A nanobody against Histoplasma Elongator complex protein 2

How can one binder satisfy hydrophobic side chains, backbone hydrogen-bonding groups and charges of both signs within a single patch? This site on Elongator complex protein 2 from Histoplasma presents all three, with strands rich in nonpolar residues bordered by charged loops. Covering nonpolar surface is generally favorable, but polar groups that lose their water need new partners.

The target sequence is: MERSVPRAFATAGRDKTVKLWMQEQGQDQRGSFTCKGTISLPSPVTAIDILPMVIGGDRIYLAVGLDTGRISVHAFAIDGLGEAREVMALPALECPSKAITQVAWRPVGVEGKEVNEVYELALASEDSSLRVIRISDL

The starting nanobody is: QVQLVETGGGLVQPGGSLKLSCAASGSIGGFDRMGWYRQAPGKQRELVATMNIIGREKSEDSVKGRFTISRDNAKNTVYLQMNSLKPEDTAVYYCNAIELSADRPEYWGQGTQVTVSS

The two are predicted to dock like this:
């Protein structure tokens, strides 16, 4: 069984925003990319990564790292009708102390149904740290 | 060492309400999943409600609509608002939490008694 992954990308603007763009799945295949959501961040964005799968058939998750070391996760509706929203901000004590240089998702697989769906997020920072967190049931 | 401390249990009449709180002490990290389990005398411990760090909830059918779980992630605290209490809700209520870290350590509280009786 093959699963089609929508073409998507994220852009970080100089205005401290991040936009998620996806190519429309249409009959003519001529669809342009449309913006599925926009978020405003309190500081310059230094790293972003899109979870490379659609969750629950209706949403895409994006991890964002800031020049302050703060990390957040945001959800976007794939149909563009829902509001883009922050679903998690990593507690300050868990955040690196300097700019985030890279965030990267790694789905670790399903160990049972909903309780055991775990997604790994790796975080690298200018403070020379590499940290890994695991979030259940996106 | 992380410790989970439950408060808010007690004796209440049927139809009454209680609010349980569970705060983590000694925590140096955040928690992914926090929640509540309960155990009545002679029965196995059962899920009541959980919430992960992004706000996903899971609850037992018998408490849906009556119990509400909420969290304060900055304080590593989870709450359970229990309304329309029934004698069947009588149990020791245990806080449970799983850390965000890669090995996902799991912790349990000591439990707090909730008794619903006339």

Residues are numbered sequentially along each chain, not by an antibody scheme. All structures here are computer models, and all effects on binding are predicted from them rather than measured.

In the starting model, the binder's CDR3 lies along a target strand, with its Leu100 pairing backbone to backbone with target Arg134. In CDR1, Asp32 hydrogen-bonds to target Ser136, while Ile53 and Ile54 of CDR2 cover a hydrophobic patch around target Met88.

The first candidate combines Ala102→Gln and Arg104→Phe in CDR3, and predicted affinity is lower. Originally, Ala102 rests against target Val132, while Arg104 lies against target Val118 and Arg134 and hydrogen-bonds to the latter's backbone. A phenyl ring cannot make that bond, but the variant has no reliable pose, and either mutation could be responsible.

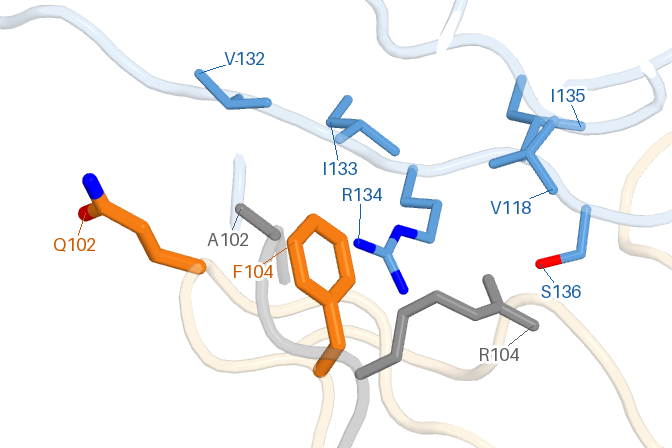
Ala102→Gln and Arg104→Phe near target Val118, Val132 and Arg134, with old side chains gray, new ones orange and target residues blue. Throughout, dashed lines are the polar contacts of just the one model drawn; the text follows the consensus of the predictions, so the two can differ.

With Leu100→Asp alone, the modelled interface deteriorates sharply from the start. Leucine's side chain sits against target Ile133. The aspartate variant cannot be placed with confidence, but a charge beside that nonpolar residue would probably be costly to desolvate.

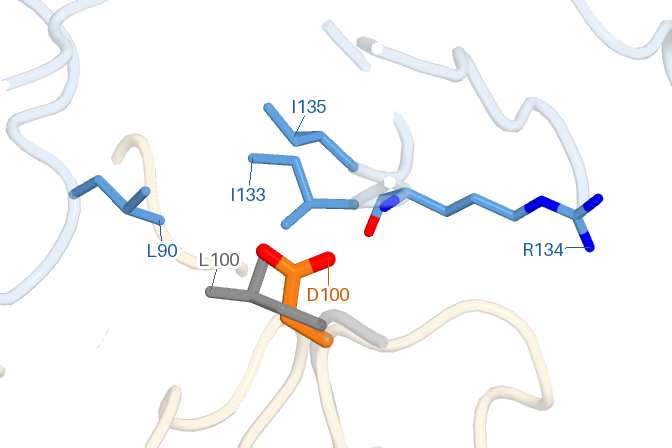
Leu100→Asp laid onto the earlier pose, near target Leu90, Ile133 and Arg134.

Pairing Ile54→Phe in CDR2 with Arg104→Asn gives much lower predicted affinity. Ile54 fits among target Tyr61, Val87, Met88 and Leu138. A ring may crowd this patch, and asparagine may fall short of the backbone that arginine reaches, though the new contacts are uncertain.

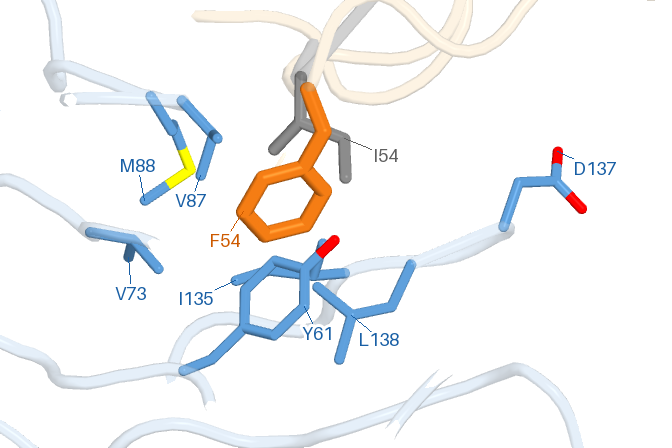
Ile54→Phe among target Tyr61, Val87, Met88 and Leu138.

Asp32→Asn comes with Arg56→Met in CDR2, and the modelled interface deteriorates greatly. Asp32 bonds to both the side chain and backbone of target Ser136. Arg56, although close to the like charge of target Arg59, bonds to target Tyr61 and the Leu138 backbone. No dependable pose emerges, but disrupted hydrogen bonds may outweigh any relief of repulsion.

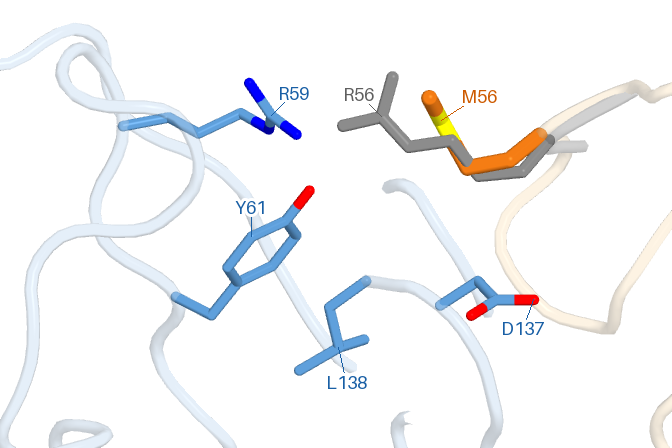
Arg56→Met laid onto the earlier pose, near target Arg59, Tyr61 and Leu138.

For Asp32→Tyr by itself, predicted affinity is far lower. Where tyrosine would sit is unresolved, but its bulky ring is unlikely to reproduce the compact carboxylate's bonds to target Ser136. The starting nanobody remains the best design so far.

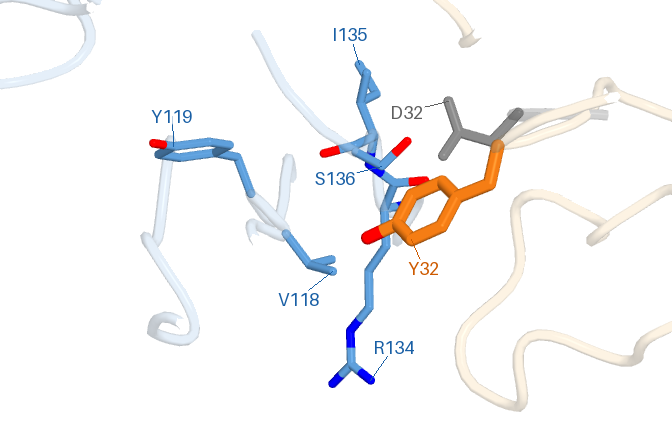
Asp32→Tyr laid onto the earlier pose, beside target Ile135 and Ser136.

The next candidate carries Gly30→Ser in CDR1, and the modelled interface improves. Glycine bonds to target Glu94, a helix residue, through its backbone only. Serine keeps that bond, adds one from its hydroxyl and nestles against the glutamate, which plausibly explains the gain. Elsewhere, binder Lys58 gains a hydrogen bond to target Asn116, while binder Arg56 loses its bond to target Tyr61. Ser30 is carried forward.

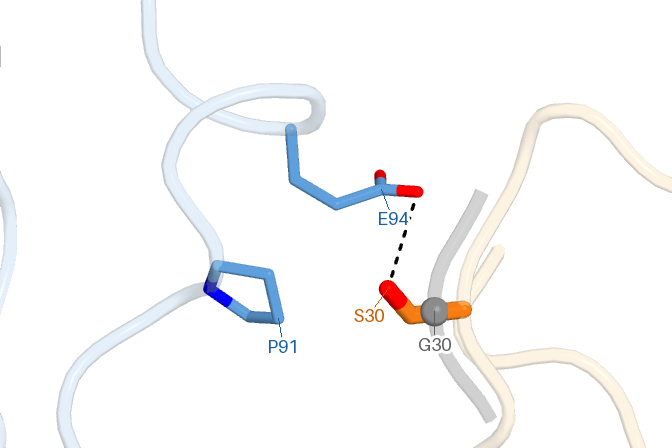
Gly30→Ser beside target Pro91 and Glu94.

Adding Gly29→Phe in CDR1 and Pro105→Glu in CDR3 makes predicted affinity higher. Local contacts do not explain why: position 29 only grazes target Glu94 before and after, and position 105 has no lasting partner either way. Binder Arg33, however, gains a salt bridge to target Glu111, contact with target Asn116 and a hydrogen bond to target Ser136. The binder also gives up some packing against target Glu94 and Met88, and a bond to the target's Leu138 backbone. The loops may have resettled, though neither mutation can be credited alone. Both join Ser30 in the best design so far.

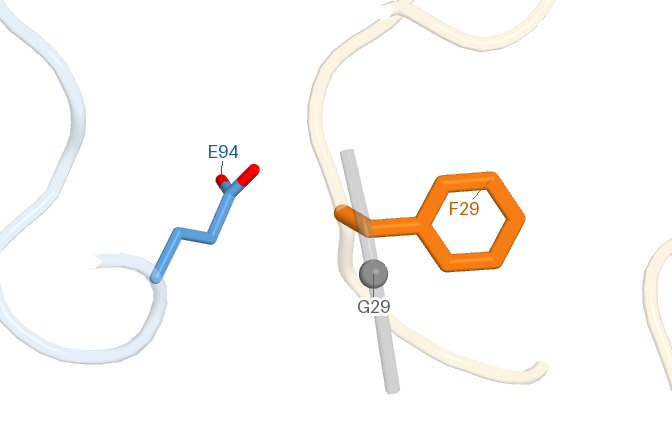
Gly29→Phe near target Glu94.

On this background, Arg33→Ile in CDR1 makes the modelled interface deteriorate severely. The variant has no trustworthy pose, but isoleucine can supply neither the charge for target Glu111 nor a side-chain hydrogen bond to target Ser136, suggesting that these polar contacts matter.

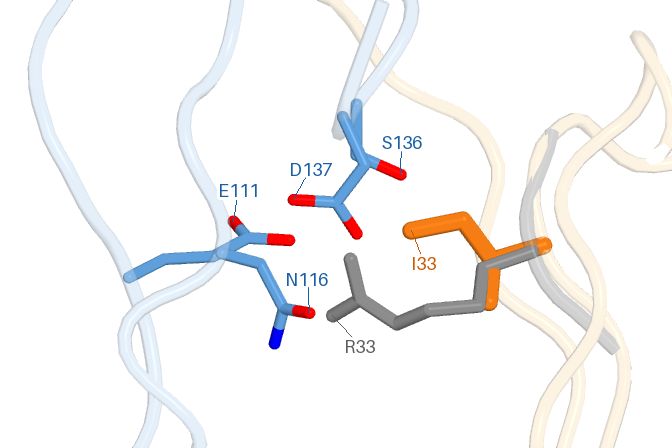
Arg33→Ile laid onto the earlier pose, near target Glu111, Asn116 and Ser136.

Ile54→Phe returns with Ile98→Lys in CDR3, and predicted affinity is much lower. The ring leaves isoleucine's target partners, Tyr61, Val87 and Leu138, for Val73, Met88, Ala89, Leu90 and Ile135. Binder Ile98 only brushes target Glu111, and lysine finds no stable contact. Binder Leu47 and Lys58 also lose contacts with target Glu114, so the new packing may come with an unfavorable shift of the whole binder.

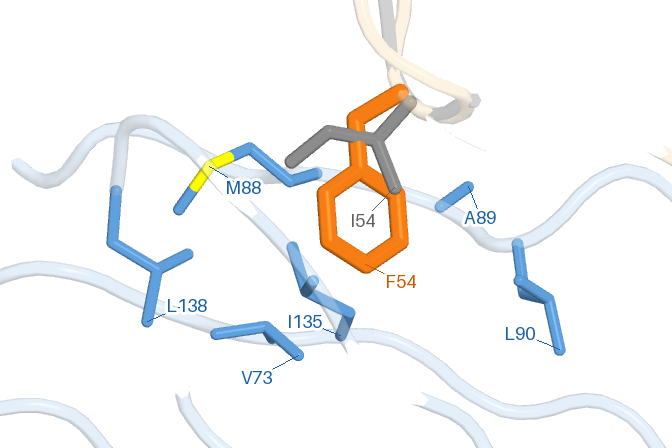
Ile54→Phe with the old binder laid onto the new pose, near target Val73, Met88, Leu90 and Ile135.

A candidate with Arg33→Tyr and Ala102→Trp has far lower predicted affinity. Tyrosine cannot replace the salt bridge to target Glu111, and tryptophan may be too large where alanine lies against target Val132 and Arg134, bonding to both through its backbone. With the new pose uncertain, both explanations remain tentative.

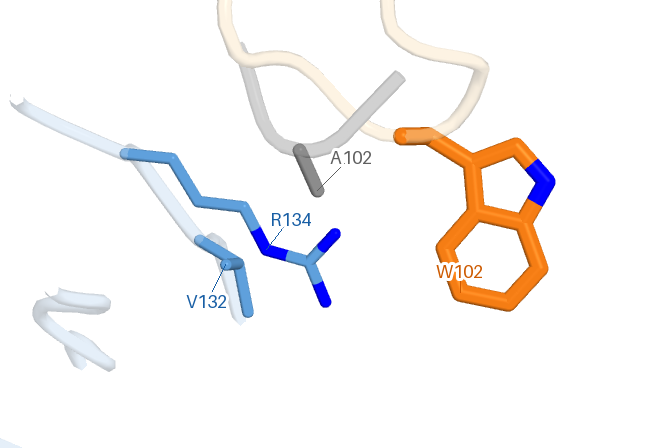
Ala102→Trp laid onto the earlier pose, beside target Val132 and Arg134.

When Ser30→Phe accompanies Leu100→Met, the modelled interface deteriorates drastically. Methionine preserves leucine's contacts and also reaches target Leu90. Phenylalanine lies against target Pro91 and Glu94 but loses serine's hydrogen bonds, and contacts with target Glu114 again disappear. Position 30 looks the likelier cause, although this pair cannot establish it.

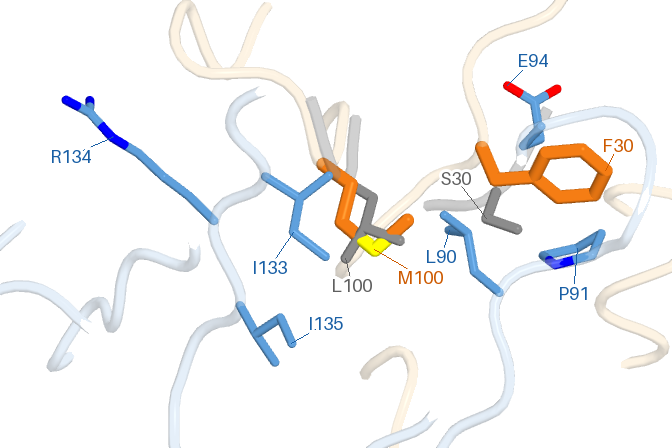
Ser30→Phe and Leu100→Met near target Leu90, Pro91, Glu94 and Ile133.

Together, Asp32→Asn and Arg104→Asn give much lower predicted affinity. In the best design so far, Arg104 also forms a salt bridge with target Glu111. The variant cannot be reliably positioned, but neutral amides would forfeit that bridge and might weaken the bonds to target Ser136.

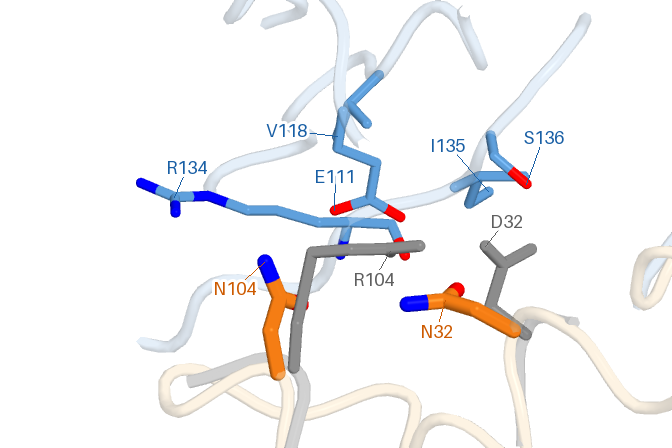
Asp32→Asn and Arg104→Asn laid onto the earlier pose, near target Glu111, Arg134 and Ser136.

With the single mutation Ser30→Asp, the modelled interface deteriorates greatly. Aspartate touches target Glu94 but loses both of serine's hydrogen bonds to it, and the neighboring carboxylates probably repel. Some packing against target Ser136, Asn116 and Glu114 is lost too.

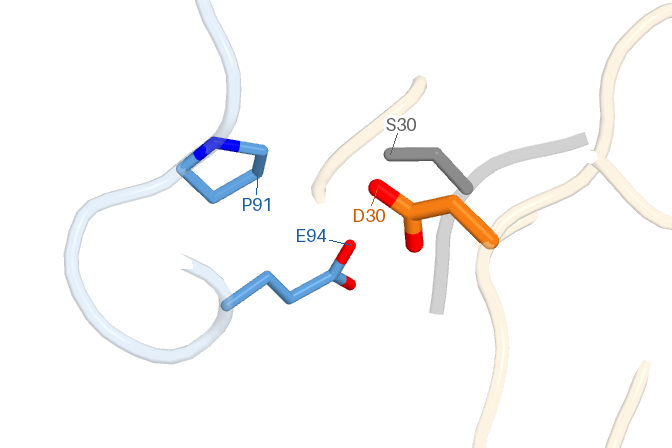
Ser30→Asp beside target Pro91 and Glu94.

Combining Asp32→Asn with Arg56→Gly leaves predicted affinity far lower. In the best design so far, Arg56 forms a salt bridge with target Asp58 and again bonds to target Tyr61. Glycine has no side chain for either role, and asparagine may disturb the bonds to target Ser136, though no clear pose confirms this.

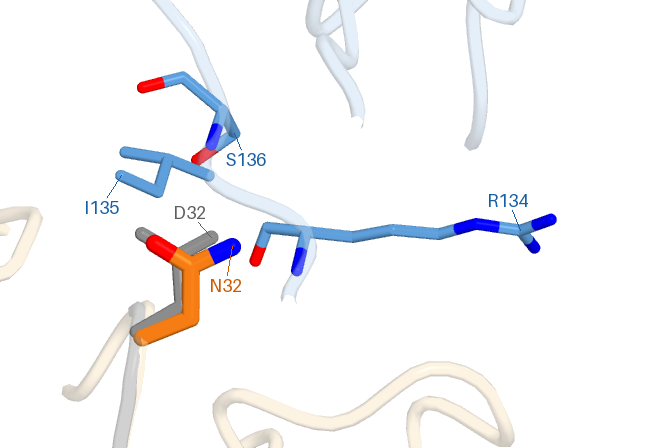
Asp32→Asn laid onto the earlier pose, near target Arg134, Ile135 and Ser136.

With Phe29→Leu and Arg104→Asn, the modelled interface deteriorates sharply. Phe29 only skims target Glu94, whereas Arg104 engages target Glu111, Val118 and Arg134. The new contacts are unresolved, and losing arginine is a plausible cause, but that mutation is never tested alone.

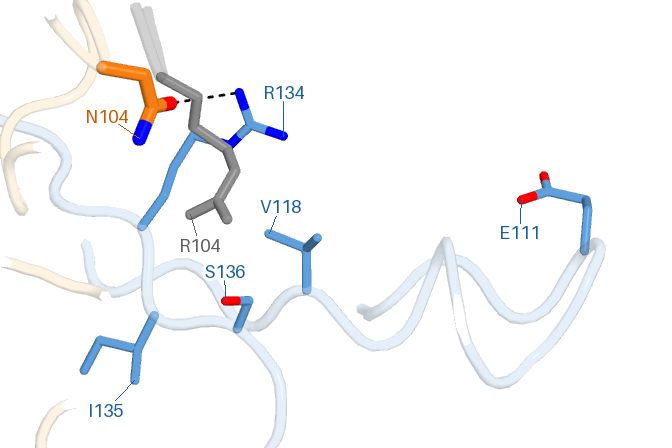
Arg104→Asn near target Glu111, Val118 and Arg134.

The best design overall carries Gly29→Phe, Gly30→Ser and Pro105→Glu. Its predicted affinity is far higher than the starting nanobody's, and its interface is modelled with moderate confidence.

Its sequence is: QVQLVETGGGLVQPGGSLKLSCAASGSIFSFDRMGWYRQAPGKQRELVATMNIIGREKSEDSVKGRFTISRDNAKNTVYLQMNSLKPEDTAVYYCNAIELSADREEYWGQGTQVTVSS

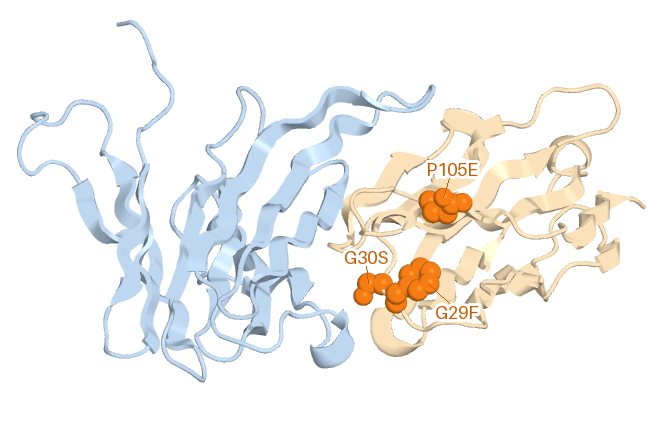
The final complex, with the target pale blue, the binder pale orange and the mutated Phe29, Ser30 and Glu105 side chains as orange spheres.

The predictions favor a binder that pairs its CDR3 backbone with target Val132 and Arg134, with nonpolar leucine at position 100 and probably a small residue at 102. In CDR1, single mutations support a small hydrogen-bond donor at 30 for target Glu94, aspartate at 32 for target Ser136 and arginine at 33 for target Glu111. Paired mutations suggest, less firmly, keeping isoleucine at 54 on the hydrophobic patch and arginines at 56 and 104 near target Asp58 and Glu111, respectively. Binder Phe29 and Glu105 are supported only as a pair. The models disfavor negative charge at 30 or 100, loss of the interface arginines, and bulky rings in place of compact side chains at 30, 32, 54 or 102.